The binder covered a patch of β-sheet and adjoining loops on a DUF7683 domain-containing protein from Enterobacteriaceae, along with a little of a neighbouring helix. This surface mixed acidic side chains, hydrophobic ones and glycines with accessible backbone. The binder itself was a helical minibinder of 94 residues.

Target sequence: MIVYSIDVYSKTDELLLYEIIISQRNVAALYDIMGISDEDEADFSHGIGVYNINEKQARLLEKLIGKIFYSEDLIFQLSGGEL

Starting binder: NKNIDKLSERAQKYYEFIFFKVLRRLGVRLREAQEISKRKKLLNIFYNAYEEEPKIFSAYLQGDNEKVRKTEEYKEAKKKVEEFVEEVKKLAAQ

The two are predicted to dock like this:
Amino acid sequence: MIVYSIDVYSKTDELLLYEIIISQRNVAALYDIMGISDEDEADFSHGIGVYNINEKQARLLEKLIGKIFYSEDLIFQLSGGEL
Amino acid sequence: NKNIDKLSERAQKYYEFIFFKVLRRLGVRLREAQEISKRKKLLNIFYNAYEEEPKIFSAYLQGDNEKVRKTEEYKEAKKKVEEFVEEVKKLAAQ
Repeated sequence: MIVYSIDVYSKTDELLLYEIIISQRNVAALYDIMGISDEDEADFSHGIGVYNINEKQARLLEKLIGKIFYSEDLIFQLSGGEL
Repeated sequence: NKNIDKLSERAQKYYEFIFFKVLRRLGVRLREAQEISKRKKLLNIFYNAYEEEPKIFSAYLQGDNEKVRKTEEYKEAKKKVEEFVEEVKKLAAQ
């Protein structure tokens, strides 16, 4: 099973601060929010690749998961992994 | 001695991604982890290490689970992966 996370980094030192796990019920919505093309769908569905999250996408993700996490002082990426 | 260049493009991308995840979780800075994971020589070293002992990397990567992080299997895997990454960082500095 592939689990997706929002990976949060400090802009200052670029170190990983924490990961926000995406609930499985919300995974289907990730495709539209992240703009996953048909070409990238196979990689994305297998948890391969790292996808930068811009501010617009971050605000959509906040709405999806019900948690405010965005700050301009942080870097956000979406990634997957196996459980 | 295996050569990652003989794998399909998708398989090479998969190992690059796993290598990146290992590096960033061990506190390698984002930009450095991205750079190291894409260097073909270092990626091939990771590929061979992973294929030799896949269980230590797998156990370490499952450590985003609180229950798993308490196990001796995870703690042992983390130590071995830390040693590997320190060696990679030395090679990257050459």

All structures and binding changes described here were predicted by computation, and none was measured. Each variant was made from, and compared with, the working design, meaning the best one up to that point. Substitutions always refer to the binder.

## Variant 1: R24→H

R24, in the binder's first helix, formed salt bridges with target D7 and E19 and lay against target L16. Histidine here gave a large predicted loss and was not kept. The variant could not be placed reliably on the target. Perhaps a short, mostly neutral ring suited neither the acids nor the hydrophobic surface beside them.

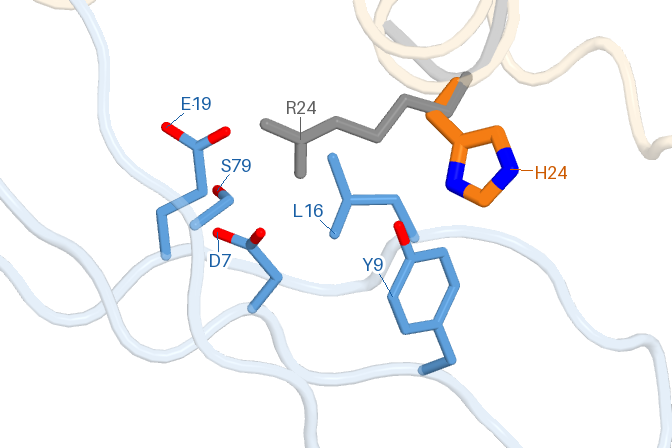
R24→H overlaid on the earlier pose, with the old side chain gray, the new one orange and target residues, including D7, L16 and E19, blue. These views use one predicted model apiece and draw its polar contacts as dashes; a bond that most other predictions lack is treated as absent in the text.

## Variant 2: K21→L

Binder K21, a turn earlier, hydrogen-bonded to the backbone of target G80. The leucine variant was predicted to bind much more weakly and was dropped. No dependable complex emerged, but a leucine side chain cannot donate a hydrogen bond, which may have been the problem.

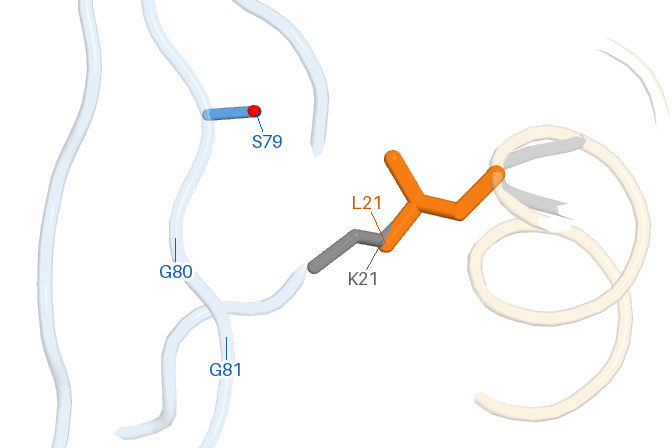
K21→L overlaid on the earlier pose, beside target S79, G80 and G81.

## Variant 3: K21→A, R24→E, L30→V

Binder K21 reached target G80, and R24 met target D7, E19 and L16. L30, in helix 2, nestled among target Y9, E14, I75 and Q77, pairing its backbone with that of E14. The combination brought a large predicted loss, so the starting design stayed. The binding mode was unresolved. Glutamate facing acids and shorter side chains elsewhere were all plausible costs, but they could not be separated.

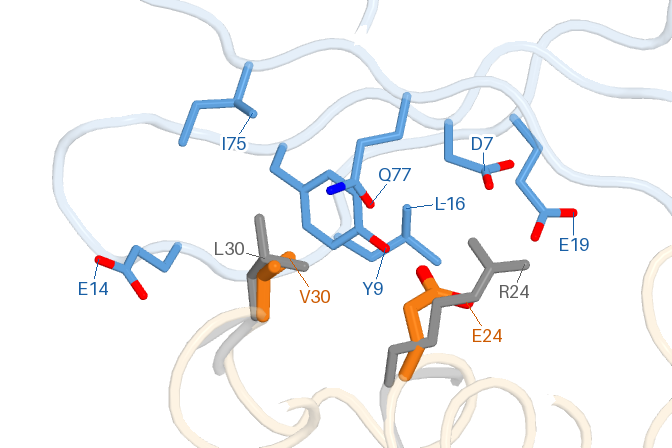
R24→E and L30→V overlaid on the earlier pose, near target D7, Y9, E14, E19 and I75.

## Variant 4: K13→W, F20→Y, G27→Y

In helix 1, K13 paired with target D43 and F20 rested on target V50, while the binder's loop residue G27 grazed target L15. Predicted binding fell sharply, and the set was discarded. With no trustworthy structure, the cause could have been the lost charge, the added bulk or a stiffer loop.

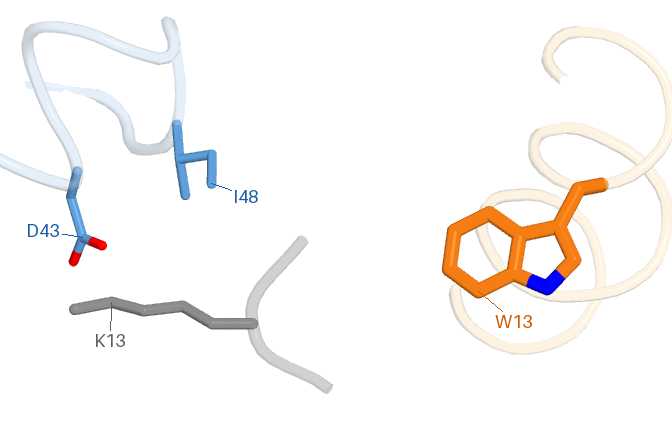
K13→W overlaid on the earlier pose, with target D43 and I48.

## Variant 5: D64→S

D64, in binder helix 4, sat close to another acid, target E19. Serine produced a predicted gain and entered the working design. S64 hydrogen-bonded to E19, so the substitution probably turned a repulsion into a favourable polar contact.

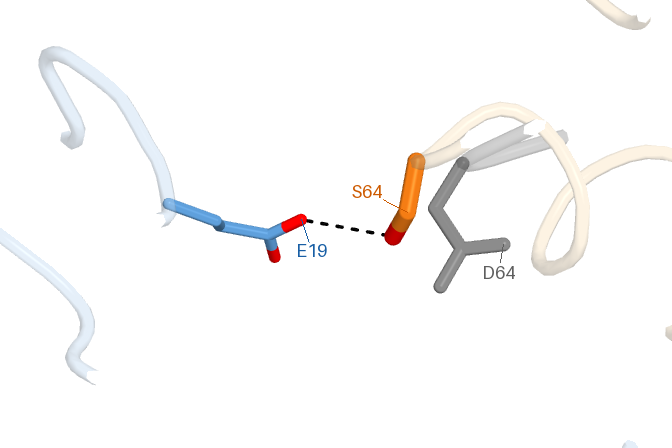
D64→S beside target E19.

## Variant 6: F17→I

The ring of F17, in helix 1, lay across target I48, G49, V50 and S79. Isoleucine caused a large predicted loss in this background, and the working design was unchanged. No convincing pose was found. Isoleucine is smaller and β-branched, but the contacts did not establish why this variant fared so badly.

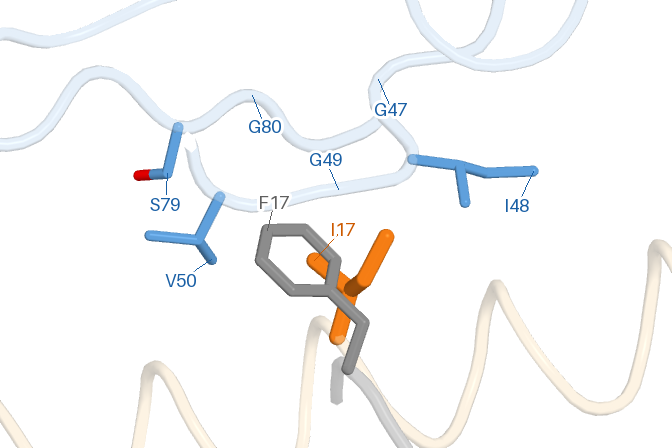
F17→I near target I48, G49, V50 and S79.

## Variant 7: R29→S

R29, in the loop before binder helix 2, leaned on target D13 and hydrogen-bonded to its backbone. With serine, the binder was predicted to bind far more weakly, so arginine remained. The variant's placement was uncertain. Serine may have been too short to reach, and it removed a positive charge beside an acidic loop.

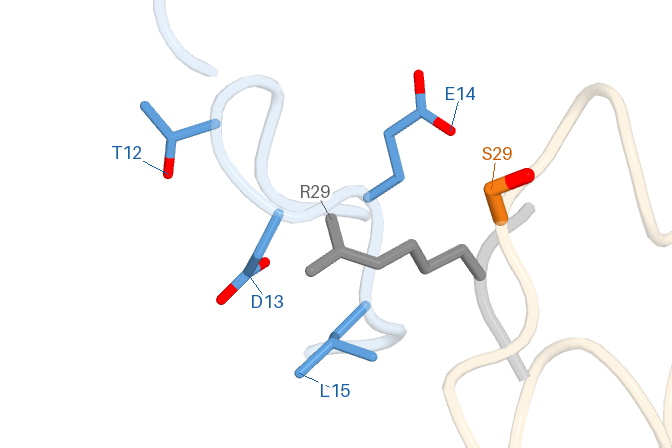
R29→S beside target T12, D13, E14 and L15.

## Variant 8: R10→Y

R10, early in helix 1, made a salt bridge with target D43 and touched target I48. The result was a predicted loss, and tyrosine was not adopted. Y10 still contacted I48 but had no salt bridge, suggesting that packing alone did not replace the charge pairing.

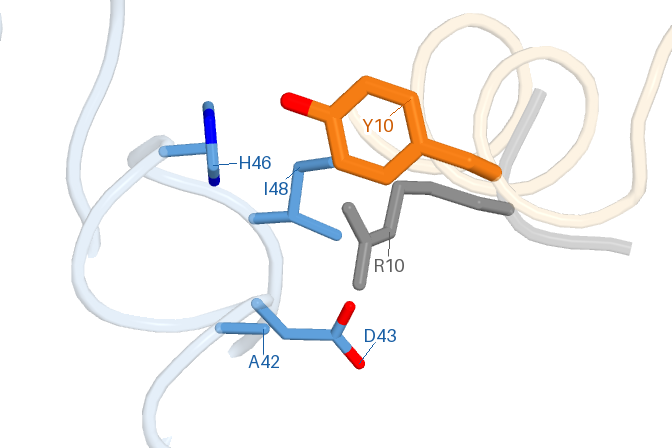
R10→Y with target A42, D43, H46 and I48.

## Variant 9: E76→I

E76, in binder helix 6, had no persistent contact with the target. The isoleucine variant was predicted to bind more tightly and became the working design, retaining S64. I76 made no lasting contact either, so the interface did not explain the result. An effect on the binder's fold, or less negative charge near an acidic target, was possible.

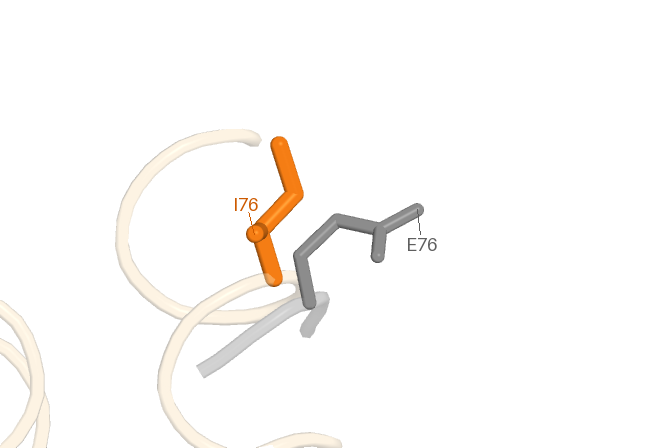
E76→I, with no target residue close enough to draw.

## Variant 10: R10→F, K13→I, K21→M

Binder R10 and K13 formed salt bridges with target D43, and K21 bonded to the backbone of target G80. A large predicted loss followed, and none of the substitutions was kept. No reliable pose remained. Stripping positive charges and hydrogen-bond donors from helix 1 was the likely cause, though no single position could be blamed.

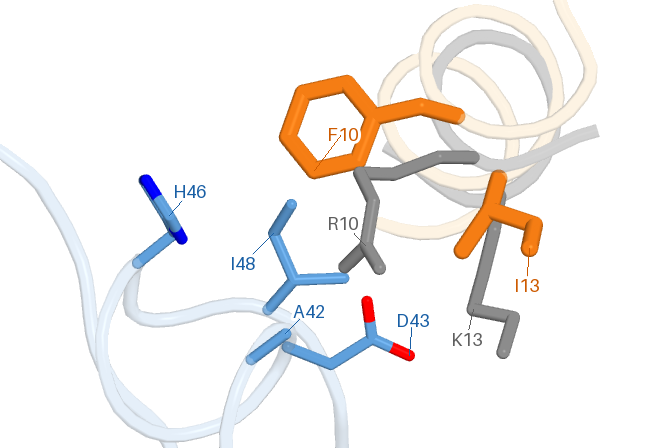
R10→F and K13→I near target D43, H46 and I48.

## Variant 11: F17→I with I76 present

Binder F17 now covered target I48, G49, V50, S79 and G80. This time isoleucine gave a predicted gain and was carried forward. I17 touched only I48, G49 and V50, while binder K21 gained a hydrogen bond to target S79, possibly using space the ring had vacated. The only sequence difference from variant 6 was E76→I, away from the interface. The contacts did not explain the reversal, which could reflect background dependence or variability in the prediction.

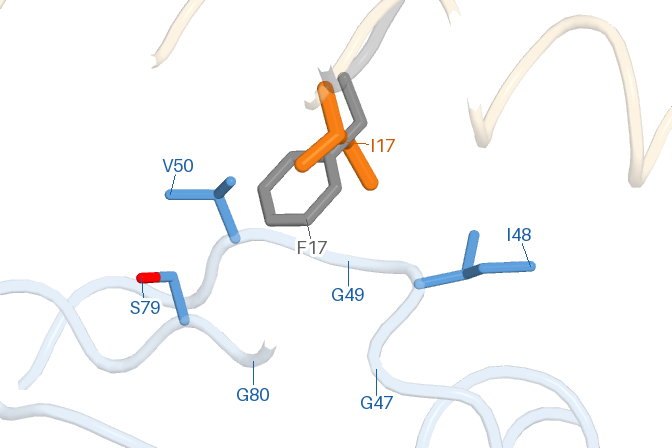
F17→I with target I48, G49, V50, S79 and G80.

## Variant 12: R31→N

R31, in helix 2, held target E14 through a backbone hydrogen bond and a salt bridge. Asparagine was predicted to weaken binding greatly and was rejected. The complex could not be modelled with confidence. A short, neutral side chain presumably gave up useful attraction to this acidic loop.

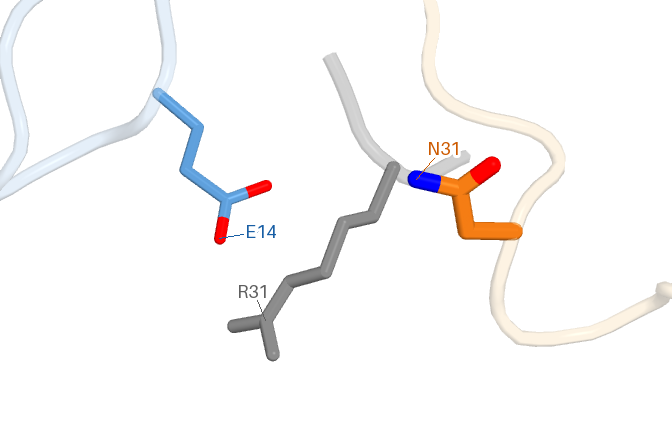
R31→N overlaid on the earlier pose, next to target E14.

## Variant 13: R10→I, L30→N, R31→Y

Binder R10 contacted target D43 and I48, L30 sat among target Y9, E14, I75 and Q77, and R31 paired with target E14. The predicted loss was large, leaving the working design as it was. The binder adopted a different pose in which none of the new residues held a consistent contact. Anchors at both ends of the interface had probably been removed together.

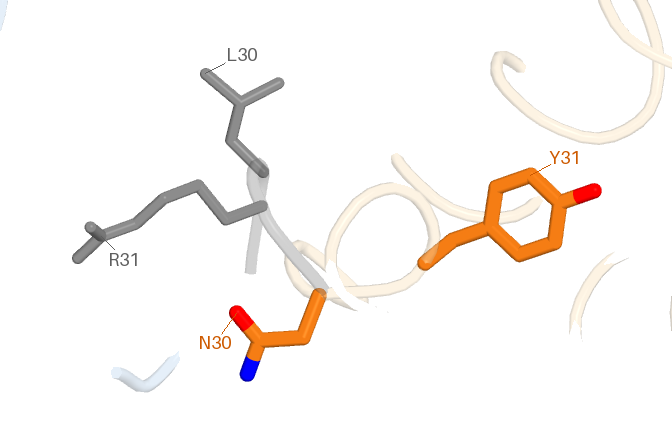
L30→N and R31→Y, with the old binder overlaid on the new pose and no target residue near enough to draw.

## Variant 14: I17→F, L30→F, Q34→F

Binder I17 lay on target I48, G49 and V50. In helix 2, L30 occupied its site by target Y9, E14, I75 and Q77, and Q34 brushed Q77. This variant was predicted to bind more weakly and was set aside.

F17 additionally reached target G47 and S79, F30 kept the leucine's contacts apart from Q77, and F34 found no stable partner. Binder R29 gained packing against target E14, but the hydrogen bond from K21 to target S79 and the backbone bond between R31 and target E14 disappeared. The larger rings may have disturbed these polar contacts.

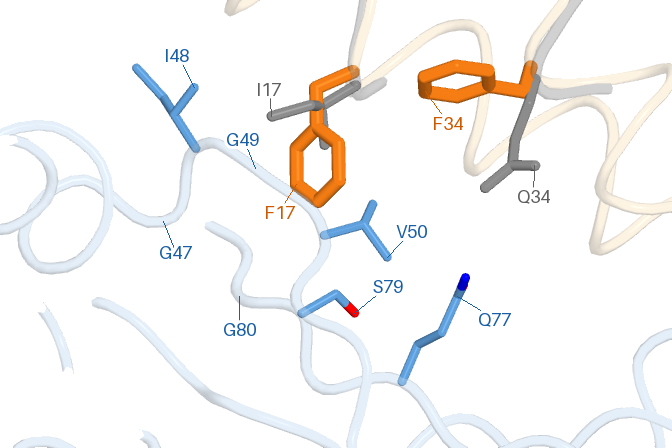
I17→F and Q34→F near target I48, V50, Q77 and S79.

## Variant 15: R24→K

Binder R24 bridged target D7 and E19 and rested against target Y9 and L16. Lysine brought a predicted loss and was not retained. K24 kept the D7 salt bridge and the packing, and added a hydrogen bond to Y9, but no longer paired with E19. Binder I17 also lost target I48 and V50, and K21 lost its bond to target G80. Since the charge was unchanged, altered seating of helix 1 seemed a reasonable explanation.

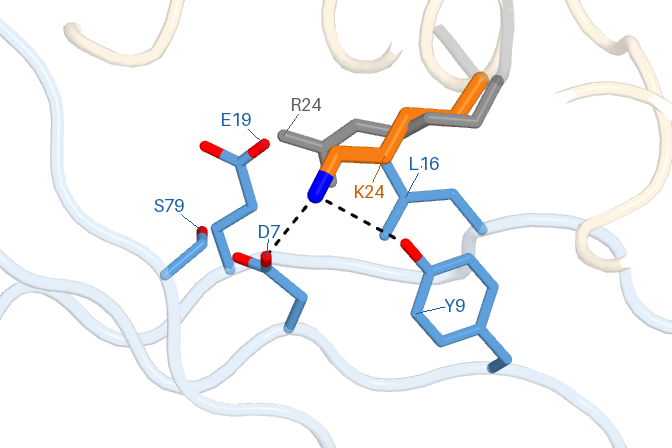
R24→K among target D7, Y9, L16 and E19.

## Variant 16: I17→S, R24→V, S58→K

Binder I17 touched target I48, G49 and V50, R24 engaged target D7, E19, Y9 and L16, and S58 in helix 4 had no regular target contact. Together the substitutions gave a predicted gain and became the working design.

S17 hydrogen-bonded to the backbone of target G49. V24 stayed against Y9 and L16 without the salt bridges, and K58 had no steady partner. Binder K21 lost its bond to target G80, and L30 lost touch with target Q77. The new hydrogen bond, compact packing by valine and replacement of the lost positive charge by K58 may each have helped, but none was tested alone.

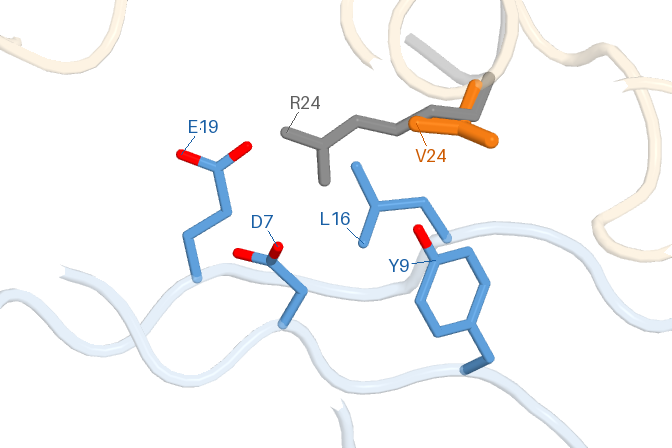
R24→V among target D7, Y9, L16 and E19.

## The best design and what the target favoured

Variant 16 was the best overall, with a large predicted gain over the start. It carried F17→S, R24→V, S58→K, D64→S and E76→I.

Final binder: NKNIDKLSERAQKYYESIFFKVLVRLGVRLREAQEISKRKKLLNIFYNAYEEEPKIFKAYLQGSNEKVRKTEEYKIAKKKVEEFVEEVKKLAAQ

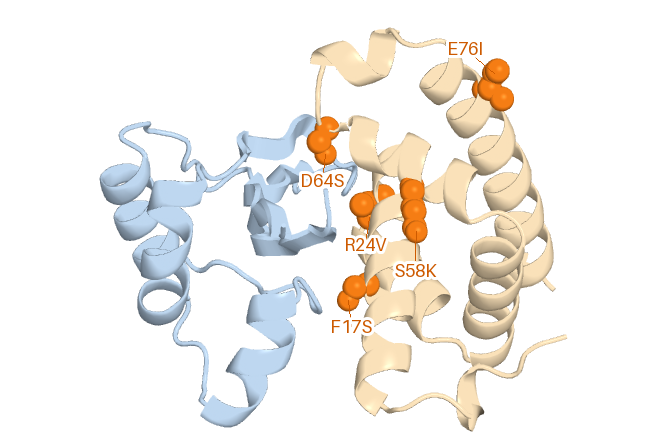
The final complex, with the target pale blue, the binder pale orange and side chains that differ from the start as orange spheres.

The predictions favoured a binder that met the target's acids with long, basic side chains: R10 and K13 at target D43, R25 at target E19, and R29 and R31 near the target's D13–E14 loop. They also favoured a hydrogen-bond donor at binder position 21, facing target S79 or G80. Single substitutions supported R10, K21, R29 and R31, although R29 had no steady contact in the final model. K13 was changed only in combinations, and R25 was never varied.

Hydrophobic contact came from binder Y14 on target I48, F20 on target V50, V24 on target Y9 and L16, and L30 on target Y9 and I75, with Q62 also lying against target L83. These assignments rested mainly on the modelled structure. Positions 17 and 24 depended on context: a small backbone-bonding serine and a compact valine worked in combination, whereas the seemingly conservative histidine and lysine at 24 both gave predicted losses.

The predictions argued against an acid facing target E19, against replacing the basic anchors at 10, 21, 29 and 31 with the neutral residues tried, and against adding several aromatic rings at once.